Substitutions in a minibinder against a Mucilaginibacter response regulator

The target was a response regulator transcription factor from Mucilaginibacter, or possibly one domain of it: MAAKILVIEDDKDILDVLEYVLEDAGYDVITAANGSVLVNINAIKPDVILIDEWLGAEKGSQHCKFLKSTTAMRHIPVVMMSAAMDIEHIADECGADAYIKKPFDIDHVTFITGSLLGNTVSNSCLPV

The starting design was an 80-residue minibinder: PPPGAEEARVGLEEHKQFLKEIVFNMPWPGSLRAKRYELARILQNTRNLQGQHESGDVSAEEALRRLQELKDEAEAVLAQ

Predicted starting complex, target first:
């Protein structure tokens, strides 16, 4: 079946565009406005998680740290999204697999997501 | 507010809402999938410009110029 993407973003307009773009690319998309959805992660079984850094009172990077510190969940690729100038640093500190700086191009979202799903390579490098 | 700031703010919001209605609240047969995607791209670019203008990264004059380009682009896609 189609790969499943969990998108956590509290701006409804951004969430609507992300959902459309990813569904058009052939993914099953599950959306949420905050991190409370993560209590259901074992039922959702997402193949990629897109998390905005600013979720009201929550920080997406803290959710990312939690996911990456949990053996059962750390294999799930996490993409951080933010307008913050230091998003690359934030992503590195929380262990995110990629980041998308806002403002974003919709093609970049599908490119990053597809790269993580199609090219999710284990620690072994492929021969040149 | 700087000259043209209200015109830019209103114009960006109106164009965003126009595209949202078309992309999300109209039926789209599969044969028009590419057209819908192009309008969604323009919608996101309009939102990007709106945010840049609100943050002060883009002047009102530049926002109005780029907004006209986005409107022209949407009109061209709709005319296809």

The site comprised a target helix running through Asp13, Asp16, Val17, Tyr20 and Asp24, and a neighbouring stretch that passed from a loop at Pro103 and Phe104 into a helix at Ile106 and Asp107. The binder met this mix of acidic and nonpolar side chains with its first and second helices. All structures and binding outcomes here were computed, not measured. Each trial was built on, and compared with, the best design so far, called the incumbent.

Trial 1. G4N + K20R + N48F changed the starting design in three places. In the binder's first helix, Gly4 had no lasting target contact and Lys20 formed a salt bridge with target Asp13. In its second, Asn48 touched target Pro103 and hydrogen-bonded to the Phe104 backbone. With these substitutions, predicted binding improved, and the variant became the incumbent. Asn4 made no steady contact, Arg20 paired with both Asp13 and Asp16 of the target, and Phe48 rested on target Ala83 and Pro103. The extra charge pair or the larger nonpolar surface may have helped, but no single substitution could be credited.

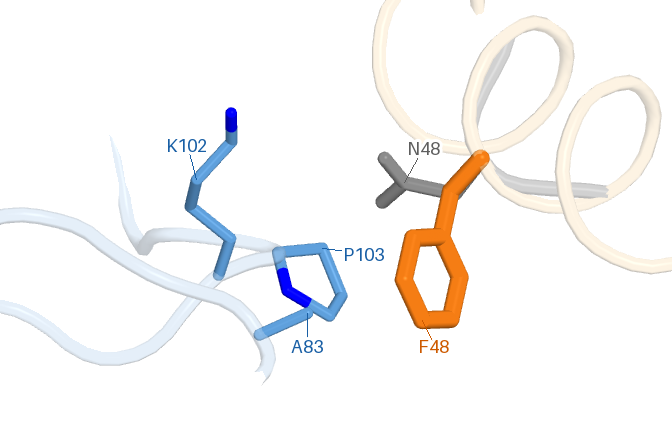
N48F near target Ala83, Lys102 and Pro103, with the old binder laid onto the new pose; the old side chain is gray, the new one orange and target residues blue. These views use one predicted model apiece and draw its polar contacts as dashes; the text goes by what most predictions agree on, which may be fewer bonds.

Trial 2. Y37I replaced a tyrosine in the binder's second helix that lay against target Tyr20, Asp24 and Ile106 and hydrogen-bonded to Asp24. Predicted affinity went down, and the incumbent stayed. Ile37 still reached target Tyr20 and Ile106 but lost Asp24. A shorter side chain without a hydroxyl probably could not serve both the nonpolar patch and its acidic edge.

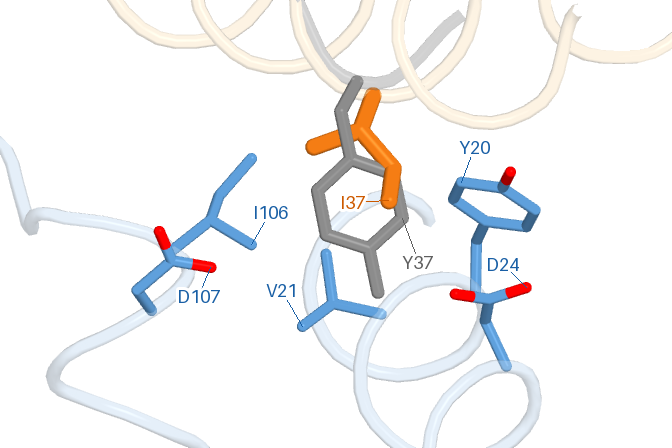
Y37I beside target Tyr20, Val21, Asp24, Ile106 and Asp107.

Trial 3. F24W + R36M + L43Y altered three binder residues facing the same target helix. Phe24 covered target Asp16, Val17 and Tyr20, Arg36 leaned on Tyr20, and Leu43 touched Val17. Were the binder to take on all three, the predicted result would be a large loss of binding, so they were dropped. The variant had no reliable pose from which to read contacts. Two larger rings around target Val17 might have crowded the interface, but the responsibility could not be divided.

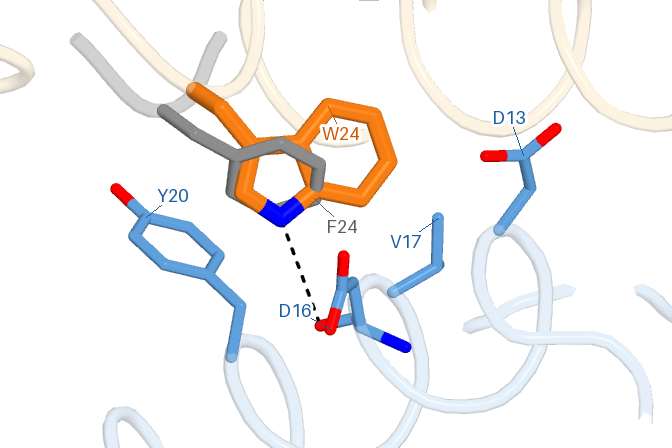
F24W with target Asp13, Asp16, Val17 and Tyr20.

Trial 4. F24L changed only the first-helix binder ring that spanned target Asp16, Val17 and Tyr20. The computed effect on binding was strongly negative, and Phe24 was kept. The variant could not be placed on the target with confidence. Leucine is also nonpolar, so the position probably depended on the reach and flat face of phenylalanine.

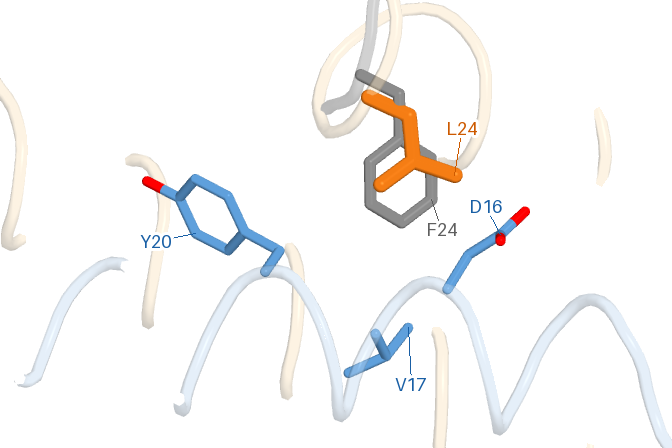
F24L with target Asp16, Val17 and Tyr20.

Trial 5. L43T replaced the second-helix binder leucine that sat against target Val17. Here, modelled binding got much worse, and the incumbent stood. No dependable pose emerged. Threonine is shorter, more polar and less suited to a helix, so it may have left target Val17 poorly covered or unsettled the binder itself.

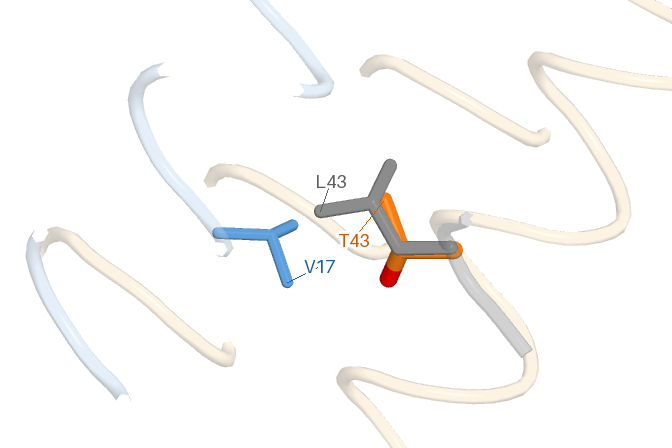
L43T near target Val17, with the variant laid onto the earlier design's pose.

Trial 6. F48P put proline in the binder's second helix, where Phe48 touched target Ala83 and Pro103. Predicted affinity fell sharply, and the substitution was discarded. The binder's position on the target became uncertain. Proline lacks the backbone hydrogen that a helix uses for bonding, and distortion of this contact-bearing helix was a plausible cause.

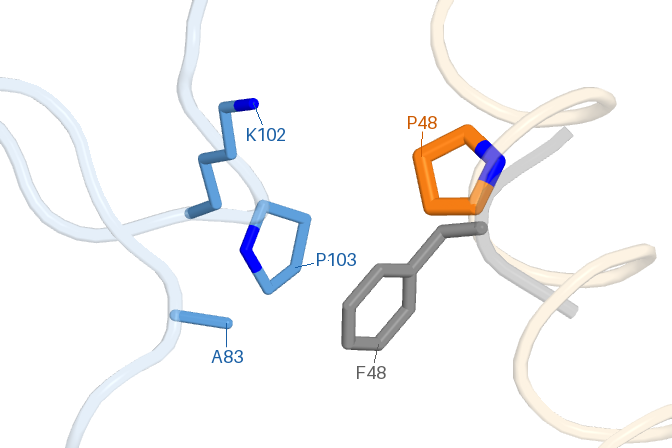
F48P near target Ala83, Lys102 and Pro103.

Trial 7. R47I replaced a second-helix binder arginine that lay against target Asp11, Asp13 and Ile14 and formed salt bridges with both aspartates. Making this exchange produced a large predicted improvement in binding, and the variant became the incumbent. Ile47 pressed against target Asp13 and Ile14. Binder Tyr37 also shifted its contacts, gaining target Val21 and a backbone hydrogen bond with Tyr20 while losing its bond to Asp24. A compact nonpolar group probably suited Ile14 better than a long charged one. The salt bridges may have been worth little, since charged groups must shed water to pair.

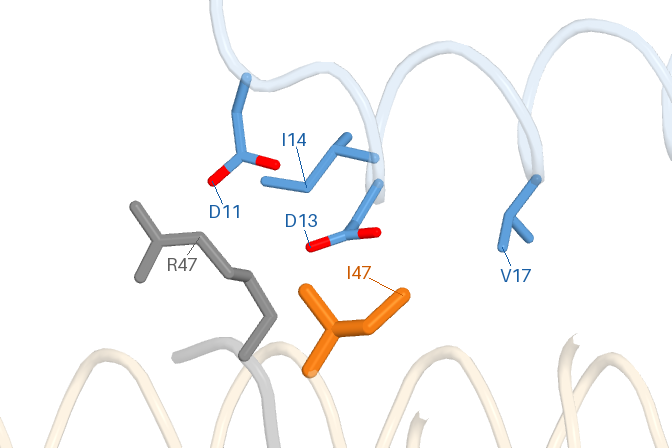
R47I with target Asp11, Asp13, Ile14 and Val17.

Trial 8. A5S changed an alanine early in the binder's first helix that had no persistent contact with the target. The predicted effect on binding was neutral, and Ala5 stayed. Ser5 likewise stood clear of the target, which probably explained the indifference. Elsewhere, binder Arg20 came close to the similarly charged target Lys12, without evident cost.

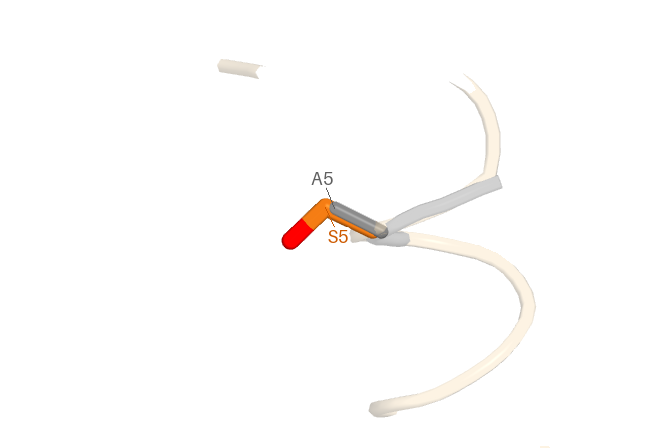
A5S, with no target residue near enough to be drawn.

Trial 9. Q44L replaced a second-helix binder glutamine lying against target Val17, Phe104 and Ile106. With leucine there, computed binding got better, and the variant became the incumbent. Leu44 touched the same three residues. All were nonpolar, so the likely advantage was a hydrocarbon side chain in place of an amide that had no hydrogen bond to the target.

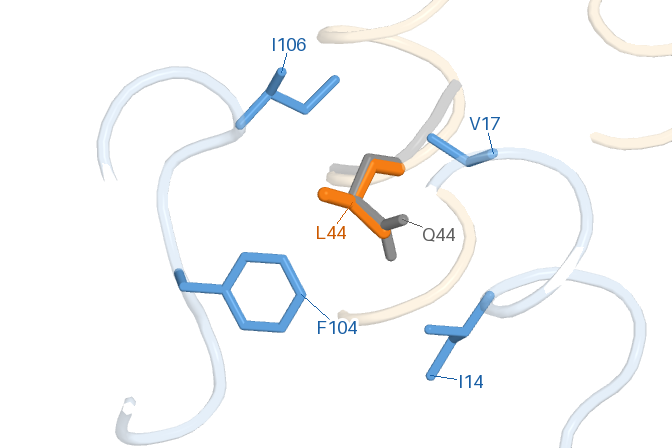
Q44L among target Ile14, Val17, Phe104 and Ile106.

Trial 10. L44Q + F48N + D57E restored two starting residues and changed a binder loop. Leu44 sat against target Val17, Phe104 and Ile106, Phe48 now lay along target Lys102, Pro103 and Phe104, and Asp57 had no steady contact. Predicted affinity stayed about the same, and the incumbent was retained. Gln44 kept the same partners, Asn48 touched target Pro103 and regained its hydrogen bond to the Phe104 backbone, and Glu57 stayed off the target. That bond may have offset the loss of leucine, but the contacts did not settle the matter. The result cautioned against treating either Leu44 or Phe48 as essential.

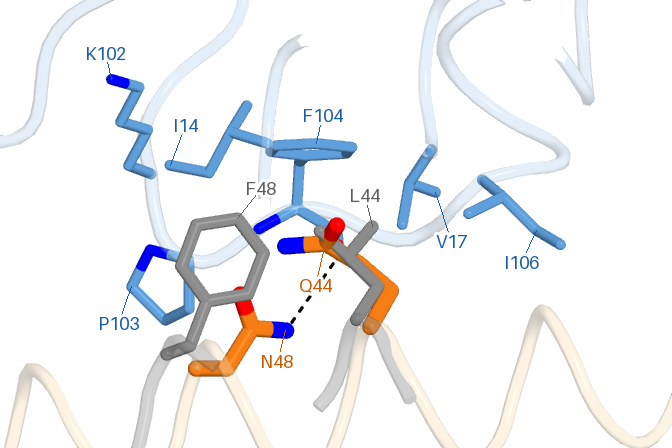
L44Q and F48N with target Val17, Lys102, Pro103, Phe104 and Ile106.

Trial 11. R36Y replaced the second-helix binder arginine that leaned on target Tyr20. Were the binder to adopt it, a large loss of binding would be expected, so Arg36 stayed. Tyr36 still touched target Tyr20, as binder Val23 now did, but binder Tyr37 lost its backbone hydrogen bond with that residue. These small changes did not explain so large a drop. A flexible, positive side chain may have suited the target's ring and acidic surroundings better than a second rigid ring.

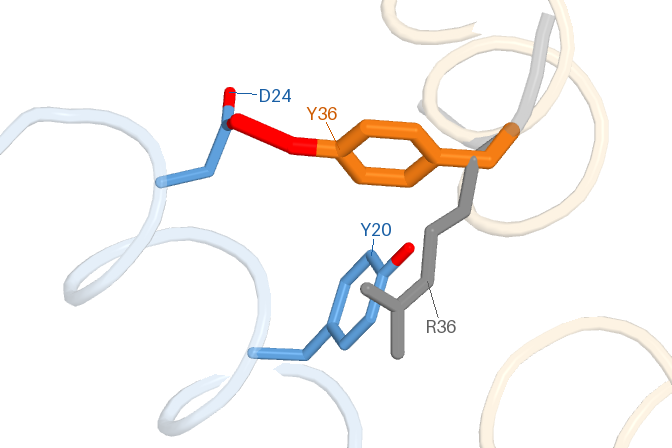
R36Y beside target Tyr20 and Asp24.

Trial 12. R20K reverted the first-helix binder arginine that paired with target Asp13 and Asp16 and lay near Lys12. The modelled effect on binding was neutral, and Arg20 remained. Lys20 lay against target Asp13 and kept that salt bridge, giving up Asp16 but also the approach to Lys12. Either positive residue seemed adequate.

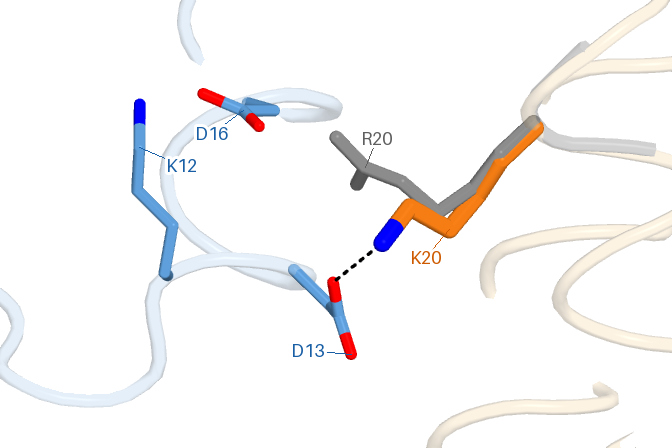
R20K with target Lys12, Asp13 and Asp16.

Trial 13. A40V enlarged a second-helix binder alanine that faced target Tyr20. In this case, predicted binding stayed about where it was, and the incumbent held. Val40 kept the contact, while binder Phe24 lost target Val17, binder Leu44 lost target Ile106, and binder Tyr37 lost its backbone bond with target Tyr20. The interface apparently accommodated the modest extra bulk without profiting from it.

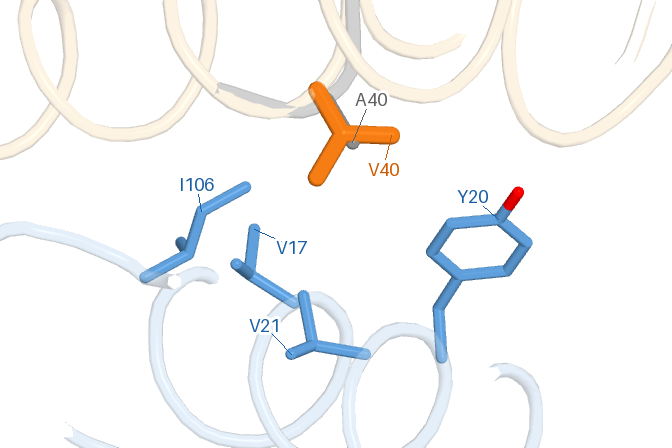
A40V with target Val17, Tyr20, Val21 and Ile106.

Trial 14. R20K + R41N + I47L touched both binder helices. Arg20 paired with target Asp13 and Asp16, Arg41 formed salt bridges with target Asp105 and Asp107 while resting on Ile106, and Ile47 met target Asp13 and Ile14. Predicted affinity went down steeply, and the set was dropped. Lys20 kept the Asp13 bridge and Leu47 kept both partners. Asn41 still touched target Ile106, but traded the salt bridges for hydrogen bonds to Asp105 and the Ile106 backbone. Since R20K alone had been neutral, the lost charge at 41 or the altered shape at 47 was the likelier cause, though neither was isolated.

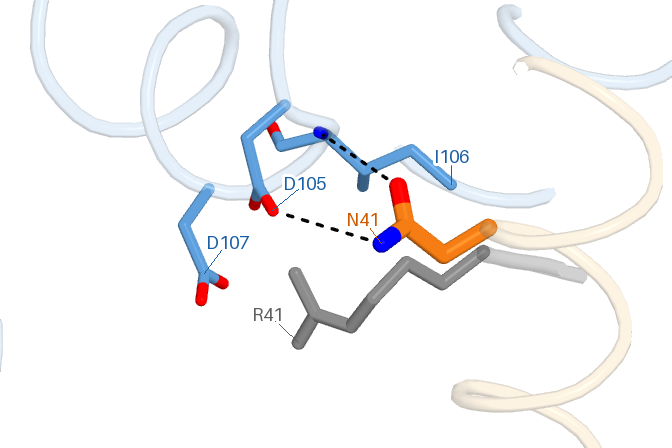
R41N with target Asp105, Ile106 and Asp107.

Trial 15. A40M returned to the binder alanine facing target Tyr20. Introducing methionine gave a predicted loss of binding, and Ala40 was kept. Met40 reached target Val17 as well as Tyr20, while binder Phe24 lost Val17 and binder Tyr37 lost its backbone bond. Both losses had also accompanied the tolerated valine, so they could not explain the outcome alone. Methionine may simply have been too long for the space.

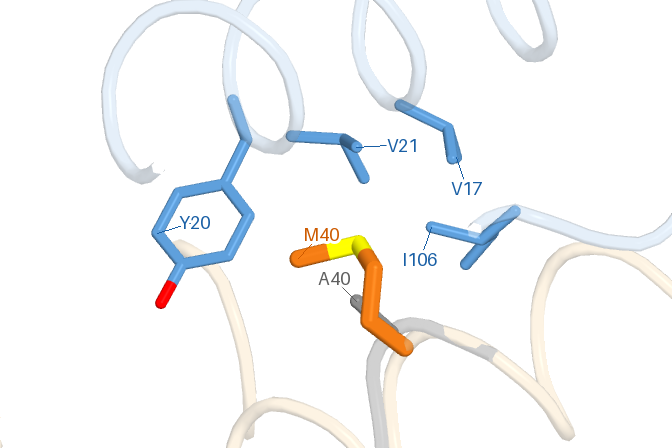
A40M with target Val17, Tyr20, Val21 and Ile106.

Trial 16. R41Y replaced the binder arginine that bridged target Asp105 and Asp107 across Ile106. The computed effect on binding was negative, and the incumbent stayed. Tyr41 lay against target Asp105 and Ile106 and hydrogen-bonded to Asp105, but lost Asp107. As with asparagine, a neutral side chain could not form the salt bridges, suggesting that positive charge mattered here.

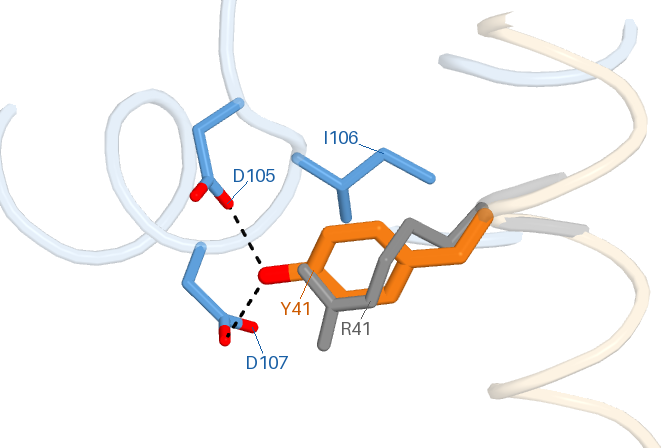
R41Y with target Asp105, Ile106 and Asp107.

The best design overall came from trial 9 and carried G4N + K20R + Q44L + R47I + N48F. Its interface was modelled with confidence, and its predicted binding was far better than at the start.

Final sequence: PPPNAEEARVGLEEHKQFLREIVFNMPWPGSLRAKRYELARILLNTIFLQGQHESGDVSAEEALRRLQELKDEAEAVLAQ

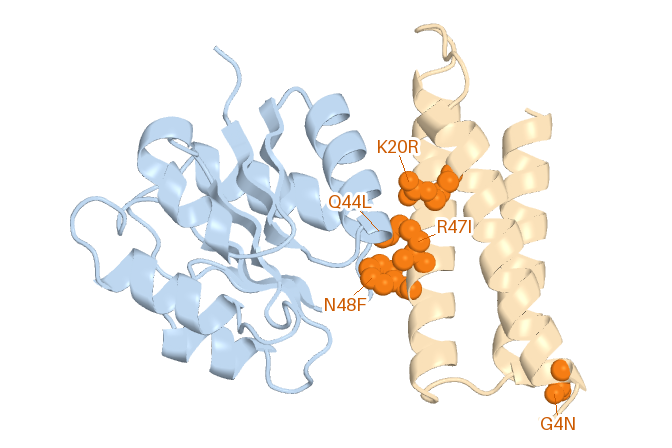
The whole final complex, with the target pale blue, the binder pale orange and the side chains that differ from the start as orange spheres.

The predictions favored nonpolar cover over target Ile14, Val17, Phe104 and Ile106. On the binder, that meant phenylalanine at 24, leucine at 43 and isoleucine at 47, the last preferred to arginine despite the nearby aspartates. Leucine at 44 also helped, though glutamine did about as well in a variant that included Asn48. Around target Tyr20, the favored binder residues were arginine at 36, tyrosine at 37 and a small side chain, alanine or valine, at 40.

Positive charge appeared useful at the acidic margins: binder Arg41 against target Asp105 and Asp107, and either arginine or lysine at binder position 20 against target Asp13. Binder Lys16 and Arg33 paired with target Asp13 and Asp24 respectively, but were never varied. The predictions argued against shrinking binder positions 24, 37 or 43, and against tyrosine at 36, methionine at 40, a neutral residue at 41 or proline at 48.